Interviewer: What is the target?

Designer: It is a FeoA domain-containing protein from Lachnospiraceae, and our sequence may be just one domain of it. The site is mostly strands, bordered by loops and a helical patch. All structures and binding effects here are computed rather than measured, so they may be mistaken.

Interviewer: The target sequence is MESLMNAKSGEVCTIKWMVGNPAVMDWIRGYDIEEGSQIQVIQQYSGSVIIGHGGVRLALDKTTAERIKI

The starting binder, a nanobody, is QVQLVESGGGLVQAGGSLRLSCAASGNISSMRNMGWYRQTPGSQRELVATIFIEGSSSAGNTNYVDSVKGRFTISGDNAKNTVYLQMSSLKPEDTAVYYCNLLNIPSLLVRVDEYWGQGTQVTVSS

Folding the sequences together gives this model.
Amino acid sequence: MESLMNAKSGEVCTIKWMVGNPAVMDWIRGYDIEEGSQIQVIQQYSGSVIIGHGGVRLALDKTTAERIKI
Amino acid sequence: QVQLVESGGGLVQAGGSLRLSCAASGNISSMRNMGWYRQTPGSQRELVATIFIEGSSSAGNTNYVDSVKGRFTISGDNAKNTVYLQMSSLKPEDTAVYYCNLLNIPSLLVRVDEYWGQGTQVTVSS
Repeated sequence: MESLMNAKSGEVCTIKWMVGNPAVMDWIRGYDIEEGSQIQVIQQYSGSVIIGHGGVRLALDKTTAERIKI
Repeated sequence: QVQLVESGGGLVQAGGSLRLSCAASGNISSMRNMGWYRQTPGSQRELVATIFIEGSSSAGNTNYVDSVKGRFTISGDNAKNTVYLQMSSLKPEDTAVYYCNLLNIPSLLVRVDEYWGQGTQVTVSS
């Protein structure tokens, strides 16, 4: 089990759990992104991770991405 | 609004090379992700390569899917708001419509706007 920060660009991951700032995690869940969801890692960068789910693209900071396990 | 215009596609023999270009215009954030996707009929558009751009730097955080690593190179020319995909050692399975993509990133912890070009055909003959 790895954090989202360690995923490779292009990788399709299934989210195993999301534990972090409740407001941020609830915001993500509002896009139907939750435990069990498949996401694609679009880009890794030291200060951000860009993920895709369906037609939705989210830019996440490092702290949030570290709290999402895949 | 952002517009993306691809060019550089065409027909090439296996083992050959092509360079794709994507010129971006409009209201472009200083922080953005640009990249190339490709699609064959009956399949979903697949990610090929991305470059993360911040400010005027063209030193990119680049990422590639495994199937193109060592053969394709993405780069940027921020003075022209243009990204390139240098495609080498082309194989018939690289045949697809290639689409330029831009994600405007005004900040982190946001949903980002996504823009697409119209696509350029790359055909690799055996």

With residues numbered sequentially along each chain, not by an antibody scheme, how do the two meet?

Designer: The binder's CDR3 pairs backbone to backbone with a target strand: L109 and V110 bond to the target's A59, and V112 to its R57. The binder's CDR1, CDR2 and nearby framework gather around the target's I42, Q43 and Y45. This is our initial working design.

Interviewer: What happens with N104G, L109G and V110S in the binder?

Designer: They are expected to reduce affinity sharply. N104 has no steady contact, but L109 rests on the target's V24, L60 and D61 and, like V110, bonds to A59. The candidate has no reliable pose. Two glycines and a serine may leave CDR3 too flexible, though that is an inference.

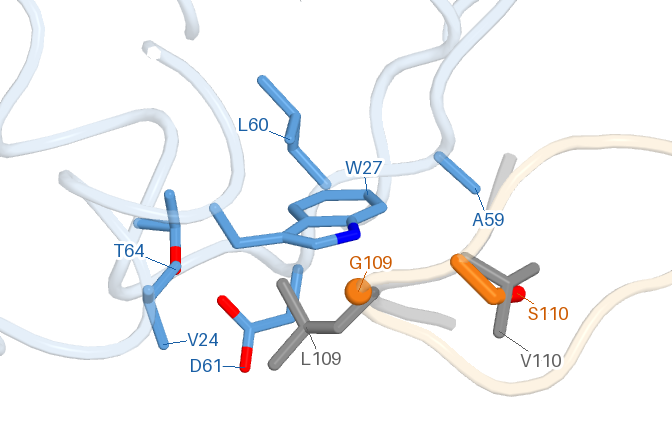
L109G and V110S near the target's V24, A59 and L60, with old side chains gray, new ones orange and target residues blue. Each close-up shows one of several predicted models, with close polar atoms joined by dashes; the text goes by what most predictions agree on, which may be fewer bonds.

Interviewer: And L108N with L109V?

Designer: Again, a large reduction in affinity is expected. These leucines cover the target's S48, V24, L60 and D61. Asparagine is polar and valine shorter, so nonpolar packing may suffer, but the placement is too uncertain to show new contacts.

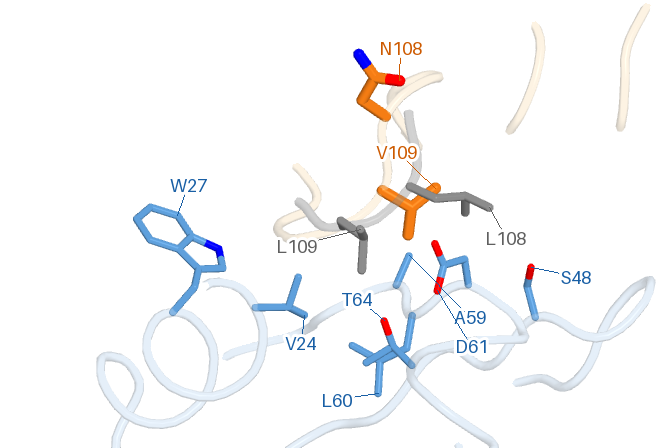
L109V and L108N beside the target's V24, S48, L60 and D61.

Interviewer: Suppose we pair F52G in CDR2 with L109G.

Designer: That is expected to reduce affinity. G109 keeps the backbone bond to A59 but gives up the leucine's packing. G52 trades ring contacts with the target's Q43 and Y45 for a backbone hydrogen bond to Q43. The binder's M31, R32 and E54 engage Y45, yet its T50 loses hydrogen bonds to I42 and Q43, so the rearrangement seems not to compensate.

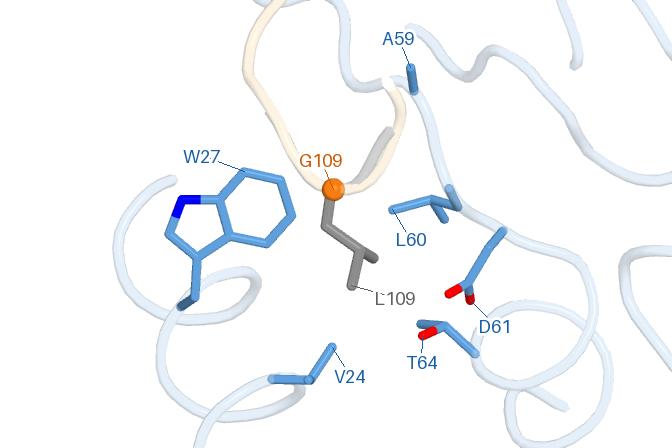
L109G with the target's V24, A59, L60 and D61.

Interviewer: What about F52L, V110I and E114Y?

Designer: Expected affinity falls steeply. The first two mutations stay hydrophobic, while tyrosine cannot reproduce the salt bridge from E114 to the target's R57. That is a plausible cost, but without a dependable pose I cannot apportion it.

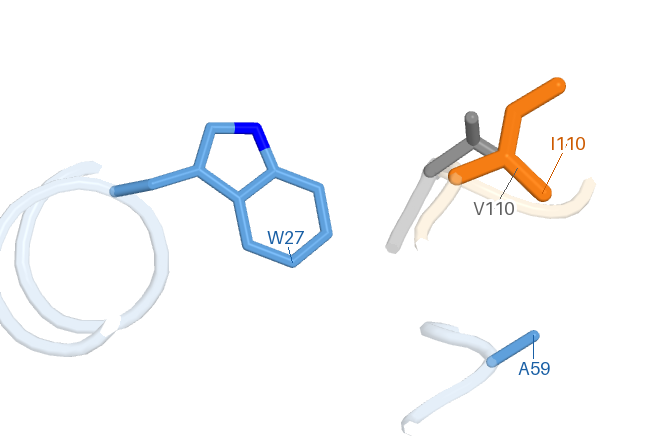
V110I next to the target's W27 and A59.

Interviewer: How do F52Y and L109I fare?

Designer: They are expected to reduce affinity greatly. Y52 lies against Q43 and Y45 just as phenylalanine does. I109 still touches the target's V24 and D61 and reaches W27, but loses L60 and the backbone bond to A59. The binder's L108 also leaves D61. Isoleucine branches close to the backbone, which may disturb the strand pairing.

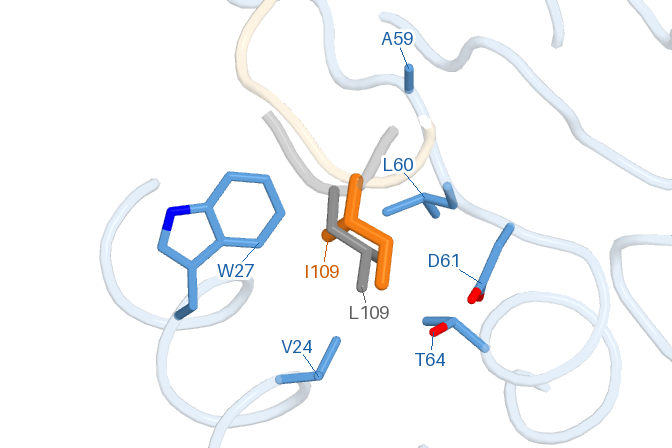
L109I among the target's V24, W27, A59, L60 and D61.

Interviewer: Take N33R in CDR1, with F52Y and L109G.

Designer: I expect much reduced affinity. N33 hydrogen-bonds to the target's Q43 and touches its I50, and a long, charged arginine might crowd that spot. No convincing complex emerges to check this against.

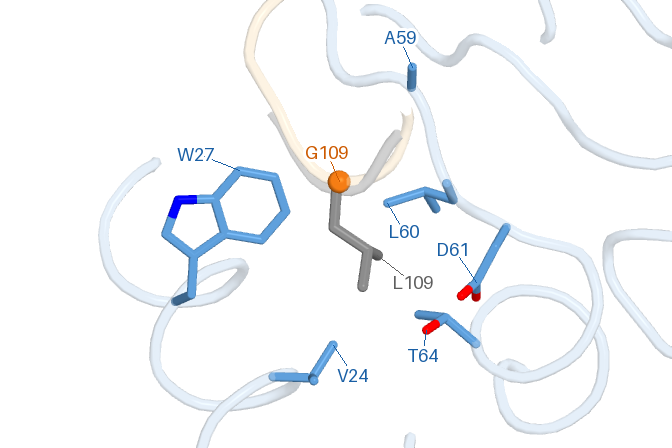
L109G facing the target's V24, A59 and L60.

Interviewer: What do T50N and V112W do?

Designer: A major loss of affinity is expected. T50 packs against the target's I42 and bonds to its backbone and to Q43, while V112 both pairs with and leans on R57. Asparagine changes the hydrogen-bonding geometry and tryptophan adds considerable bulk. Either could matter, as the pose is unresolved.

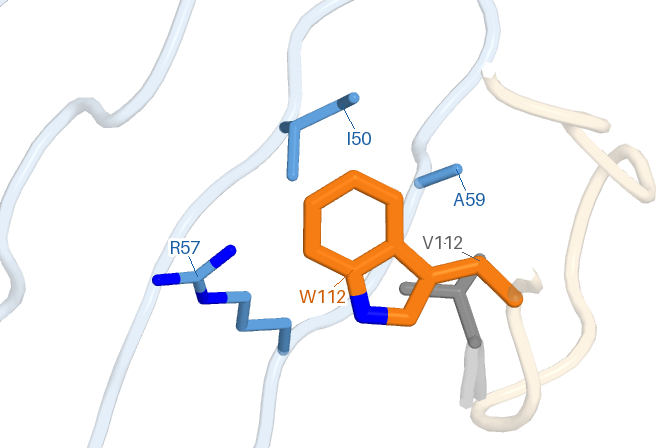
V112W near the target's I50, R57 and A59.

Interviewer: And L108G, L109F and V110I together?

Designer: This candidate is expected to reduce affinity severely, and it cannot be placed with confidence. It removes the side chain that meets the target's S48 and D61 and enlarges both residues bonded to A59. Perhaps the bulk ends up where the strand cannot accommodate it.

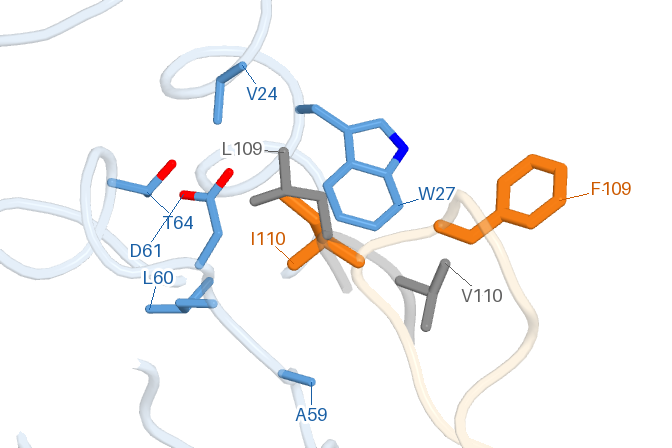
V110I and L109F alongside the target's W27, A59 and L60.

Interviewer: How about T50G, F52W and L108Y?

Designer: Expected affinity is reduced. Both new rings spread further: W52 adds the target's S48 and I50, while Y108 adds A59, L60 and a hydrogen bond to S48. G50, however, only grazes Q43, with threonine's hydrogen bonds and I42 packing gone. That loss may outweigh the extra surface.

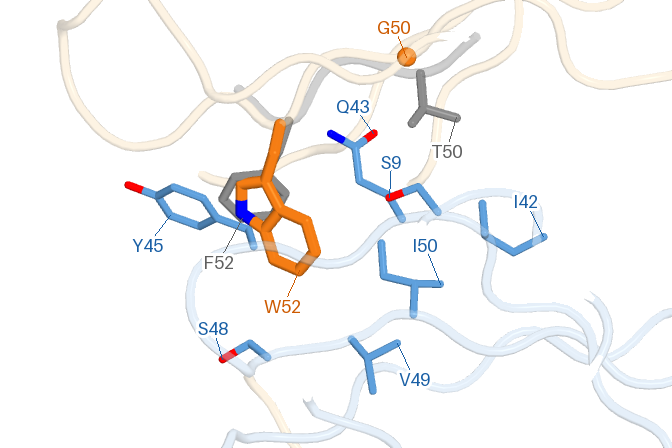
F52W and T50G by the target's I42, Q43, Y45 and I50.

Interviewer: What comes of F52Y, E54W and I105F?

Designer: They are expected to reduce affinity markedly. F105 keeps the target's I50 and adds A59, but Y52 loses Q43. W54 finds no stable partner, where glutamate at least brushes Y45. The binder's T50 and N61 also lose hydrogen bonds to I42 and Q43, suggesting a poorer fit on that side.

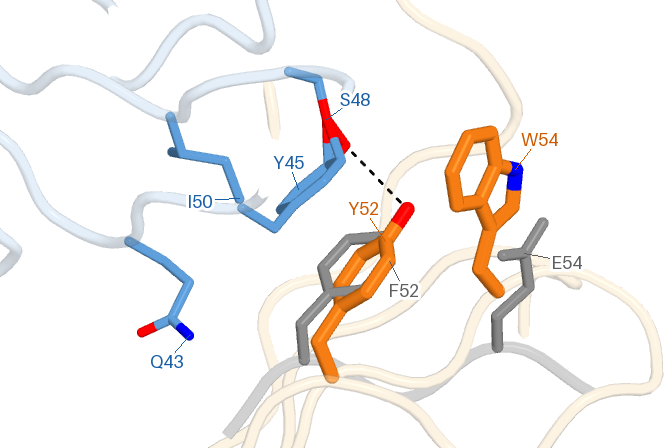
F52Y and E54W near the target's Q43 and Y45.

Interviewer: Consider L108G with V110S.

Designer: The expectation is reduced affinity. S110 preserves the bond to A59, which needs only backbone atoms. G108 gives up the target's S48 and D61 and merely skims A59, so missing packing is a likely cost. The binder's V112 gains contact with L58 and A59, but its T50 and N61 each lose a hydrogen bond.

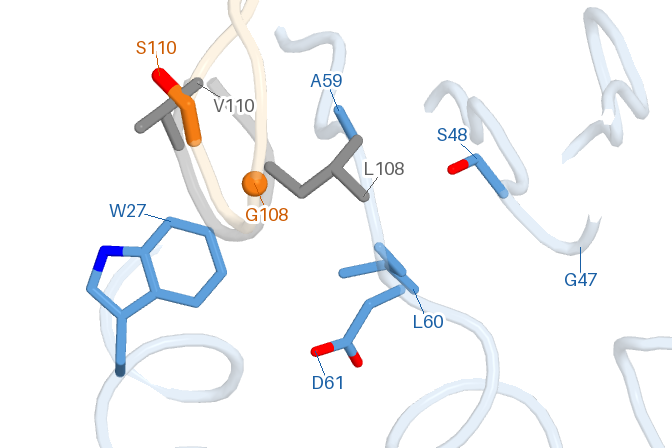
V110S and L108G with the target's S48, A59 and D61.

Interviewer: And T50V with E114R?

Designer: Affinity is expected to drop a long way. Valine resembles threonine but lacks its hydrogen-bonding hydroxyl, and arginine puts a positive charge where E114 pairs with the target's positive R57. Both look unfavorable, though no trustworthy pose confirms either explanation.

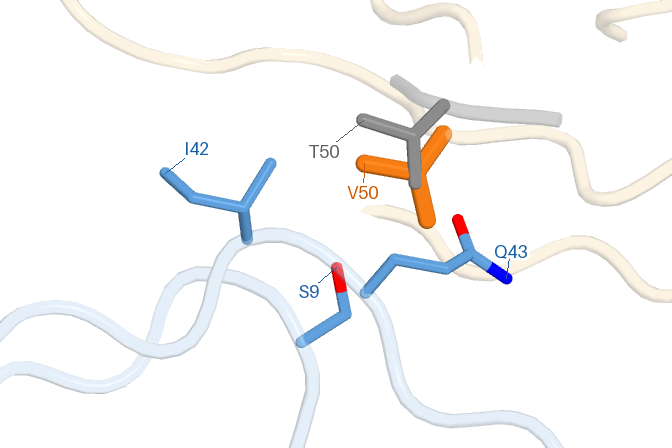
T50V, laid onto the working design's pose, near the target's S9, I42 and Q43.

Interviewer: What about I105L and E114D?

Designer: These are expected to reduce affinity. L105 retains the target's I50 and adds A59. D114 keeps the negative charge but is a carbon shorter, and it hardly reaches R57, so the salt bridge disappears. The binder's T50 also loses its bond to I42. Reach probably matters at 114 as well as charge.

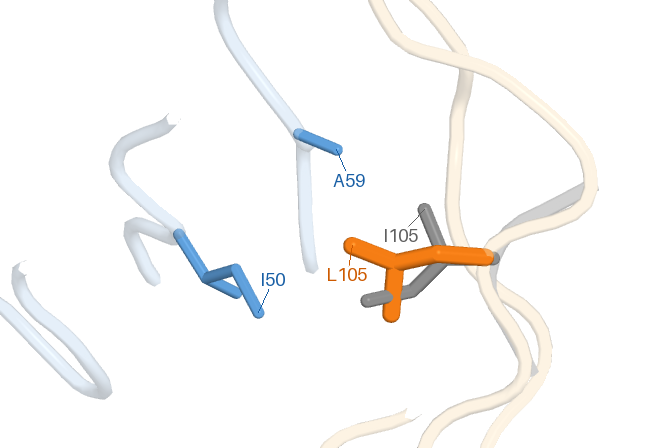
I105L beside the target's I50 and A59.

Interviewer: How does a candidate with N33V, L108F and L109G compare?

Designer: It is expected to enhance affinity, and it becomes the working design. F108 extends leucine's contacts with the target's S48 and D61 to I50, A59 and L60. G109 sheds its side-chain packing but keeps the A59 backbone bond. V33 rests against Q43 instead of hydrogen-bonding to it. Elsewhere, the binder's E54 gains a hydrogen bond to Y45, and its L103 shifts from I50 to I42.

Interviewer: Why might L109G work here, when earlier candidates carrying it fall short?

Designer: Its partners differ. The ring at 108 now covers L60, which L109 used to touch, and glycine may give it room. That is an inference, since none of the three mutations is tested alone.

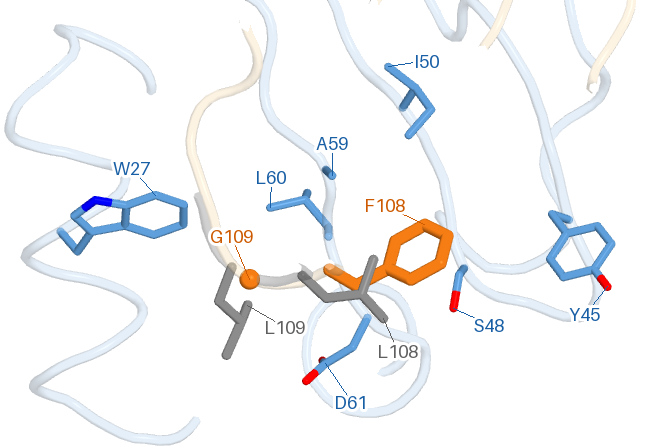
L108F and L109G against the target's S48, I50, A59, L60 and D61.

Interviewer: From that design, what do L103V, F108V and V110L do?

Designer: They are expected to reduce affinity heavily. Valine shortens both L103, which meets the target's I42 and R57, and the broadly packed F108, while leucine enlarges a strand-pairing residue. Lost coverage is plausible, but the pose is too doubtful to say.

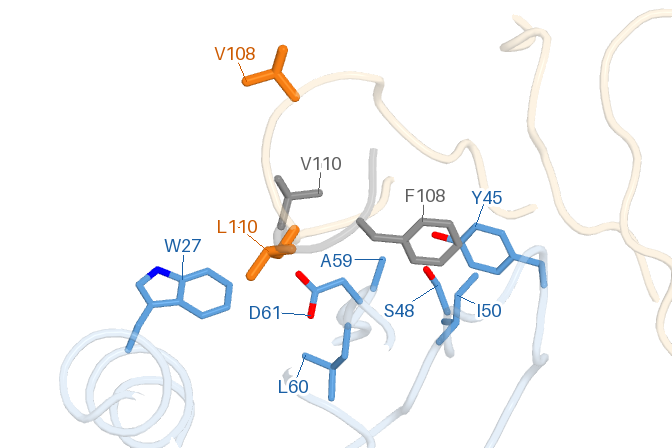
V110L and F108V near the target's S48, I50, A59 and L60.

Interviewer: And I51T with V112Y?

Designer: A large reduction in affinity is expected, with no well-defined complex. I51 scarcely meets the target's Q43, though it could support the binder's fold. V112 pairs with R57, and as with tryptophan earlier, a big ring may fit poorly there.

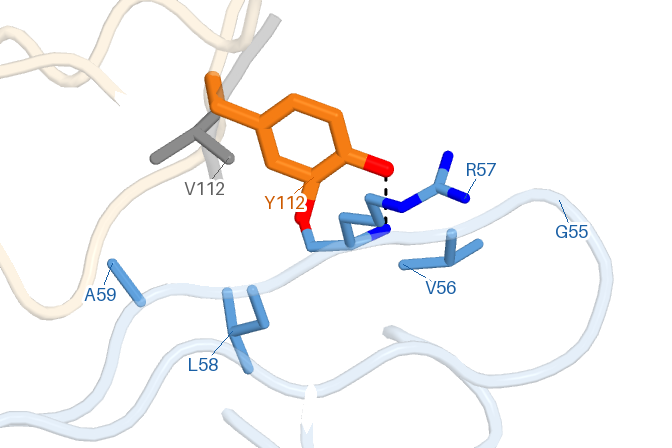
V112Y along the target's V56, R57, L58 and A59.

Interviewer: What follows from L103Y and R111K?

Designer: Expected affinity is strongly reduced. Y103 still meets the target's I42 and R57, and K111 still meets Y31 and L58, so the local contacts don't explain it. Further off, the binder's E54 loses its bond to Y45, F52 leaves Q43 and L47 leaves Q40, although N61 and V112 gain packing.

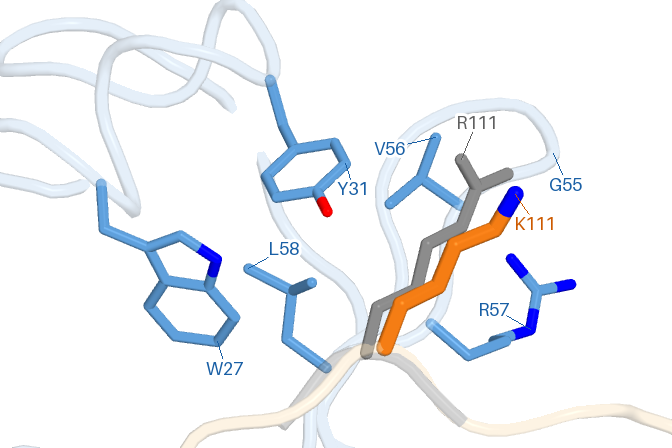
R111K near the target's W27, Y31 and L58.

Interviewer: How about F52M and S107Y?

Designer: The pair is expected to enhance affinity, so both join the working design. M52 packs against the target's Q43 and Y45 as phenylalanine does, and Y107, like serine, only brushes A59. The binder's N61 even loses its bond to Q43, and L103 leaves I42. Flexible methionine might settle more comfortably, but the contacts don't account for the gain.

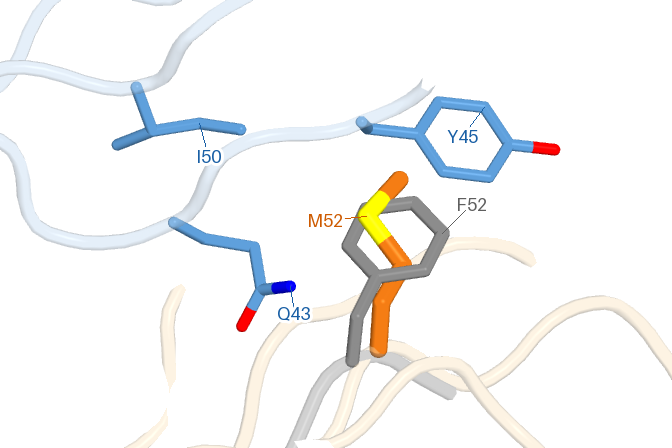
F52M beside the target's Q43, Y45 and I50.

Interviewer: And F108I, G109H and R111Y?

Designer: They are expected to reduce affinity drastically. Isoleucine replaces a ring now spanning the target's Y45, S48, I50 and A59 through D61. Histidine adds bulk next door, and tyrosine replaces the arginine lying on Y31 and L58. No reliable pose remains to separate those effects.

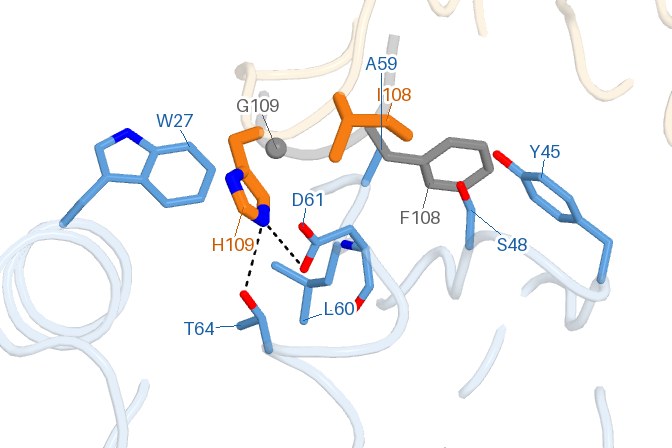
F108I and G109H near the target's Y45, S48, A59 and L60.

Interviewer: Which design comes out best overall?

Designer: The one carrying N33V, F52M, S107Y, L108F and L109G. It has a confidently modelled interface and is expected to enhance affinity over the start.

Its sequence is QVQLVESGGGLVQAGGSLRLSCAASGNISSMRVMGWYRQTPGSQRELVATIMIEGSSSAGNTNYVDSVKGRFTISGDNAKNTVYLQMSSLKPEDTAVYYCNLLNIPYFGVRVDEYWGQGTQVTVSS

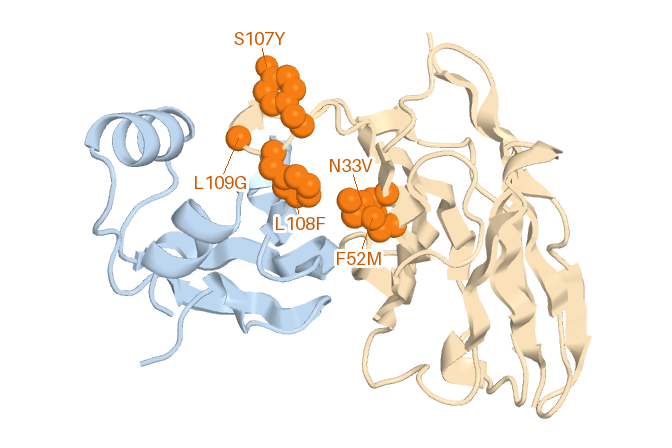
The whole final complex, with the target pale blue, the binder pale orange and side chains that differ from the start as orange spheres.

Interviewer: So what does this target want from a binder?

Designer: The predictions favor a CDR3 whose backbone pairs with the target's A59 and R57 through binder positions 109, 110 and 112. They favor a broad hydrophobic ring at 108 together with glycine at 109, and compact valines at 110 and 112. Around these, the binder's L103 and I105 supply aliphatic packing on R57 and I50, R111 lies along Y31 and L58, and E114 has the charge and length to pair with R57.

On the other side, they favor threonine at binder position 50 and asparagine at 63 bonding to the target's Q43, with V33 and M52 packing around it and E54 bonding to Y45. They disfavor candidates that break the strand pairing, put large rings at 112, shrink 108, replace T50 or give up the salt bridge. Since every candidate combines mutations, these preferences apply more firmly to the combinations than to any single residue.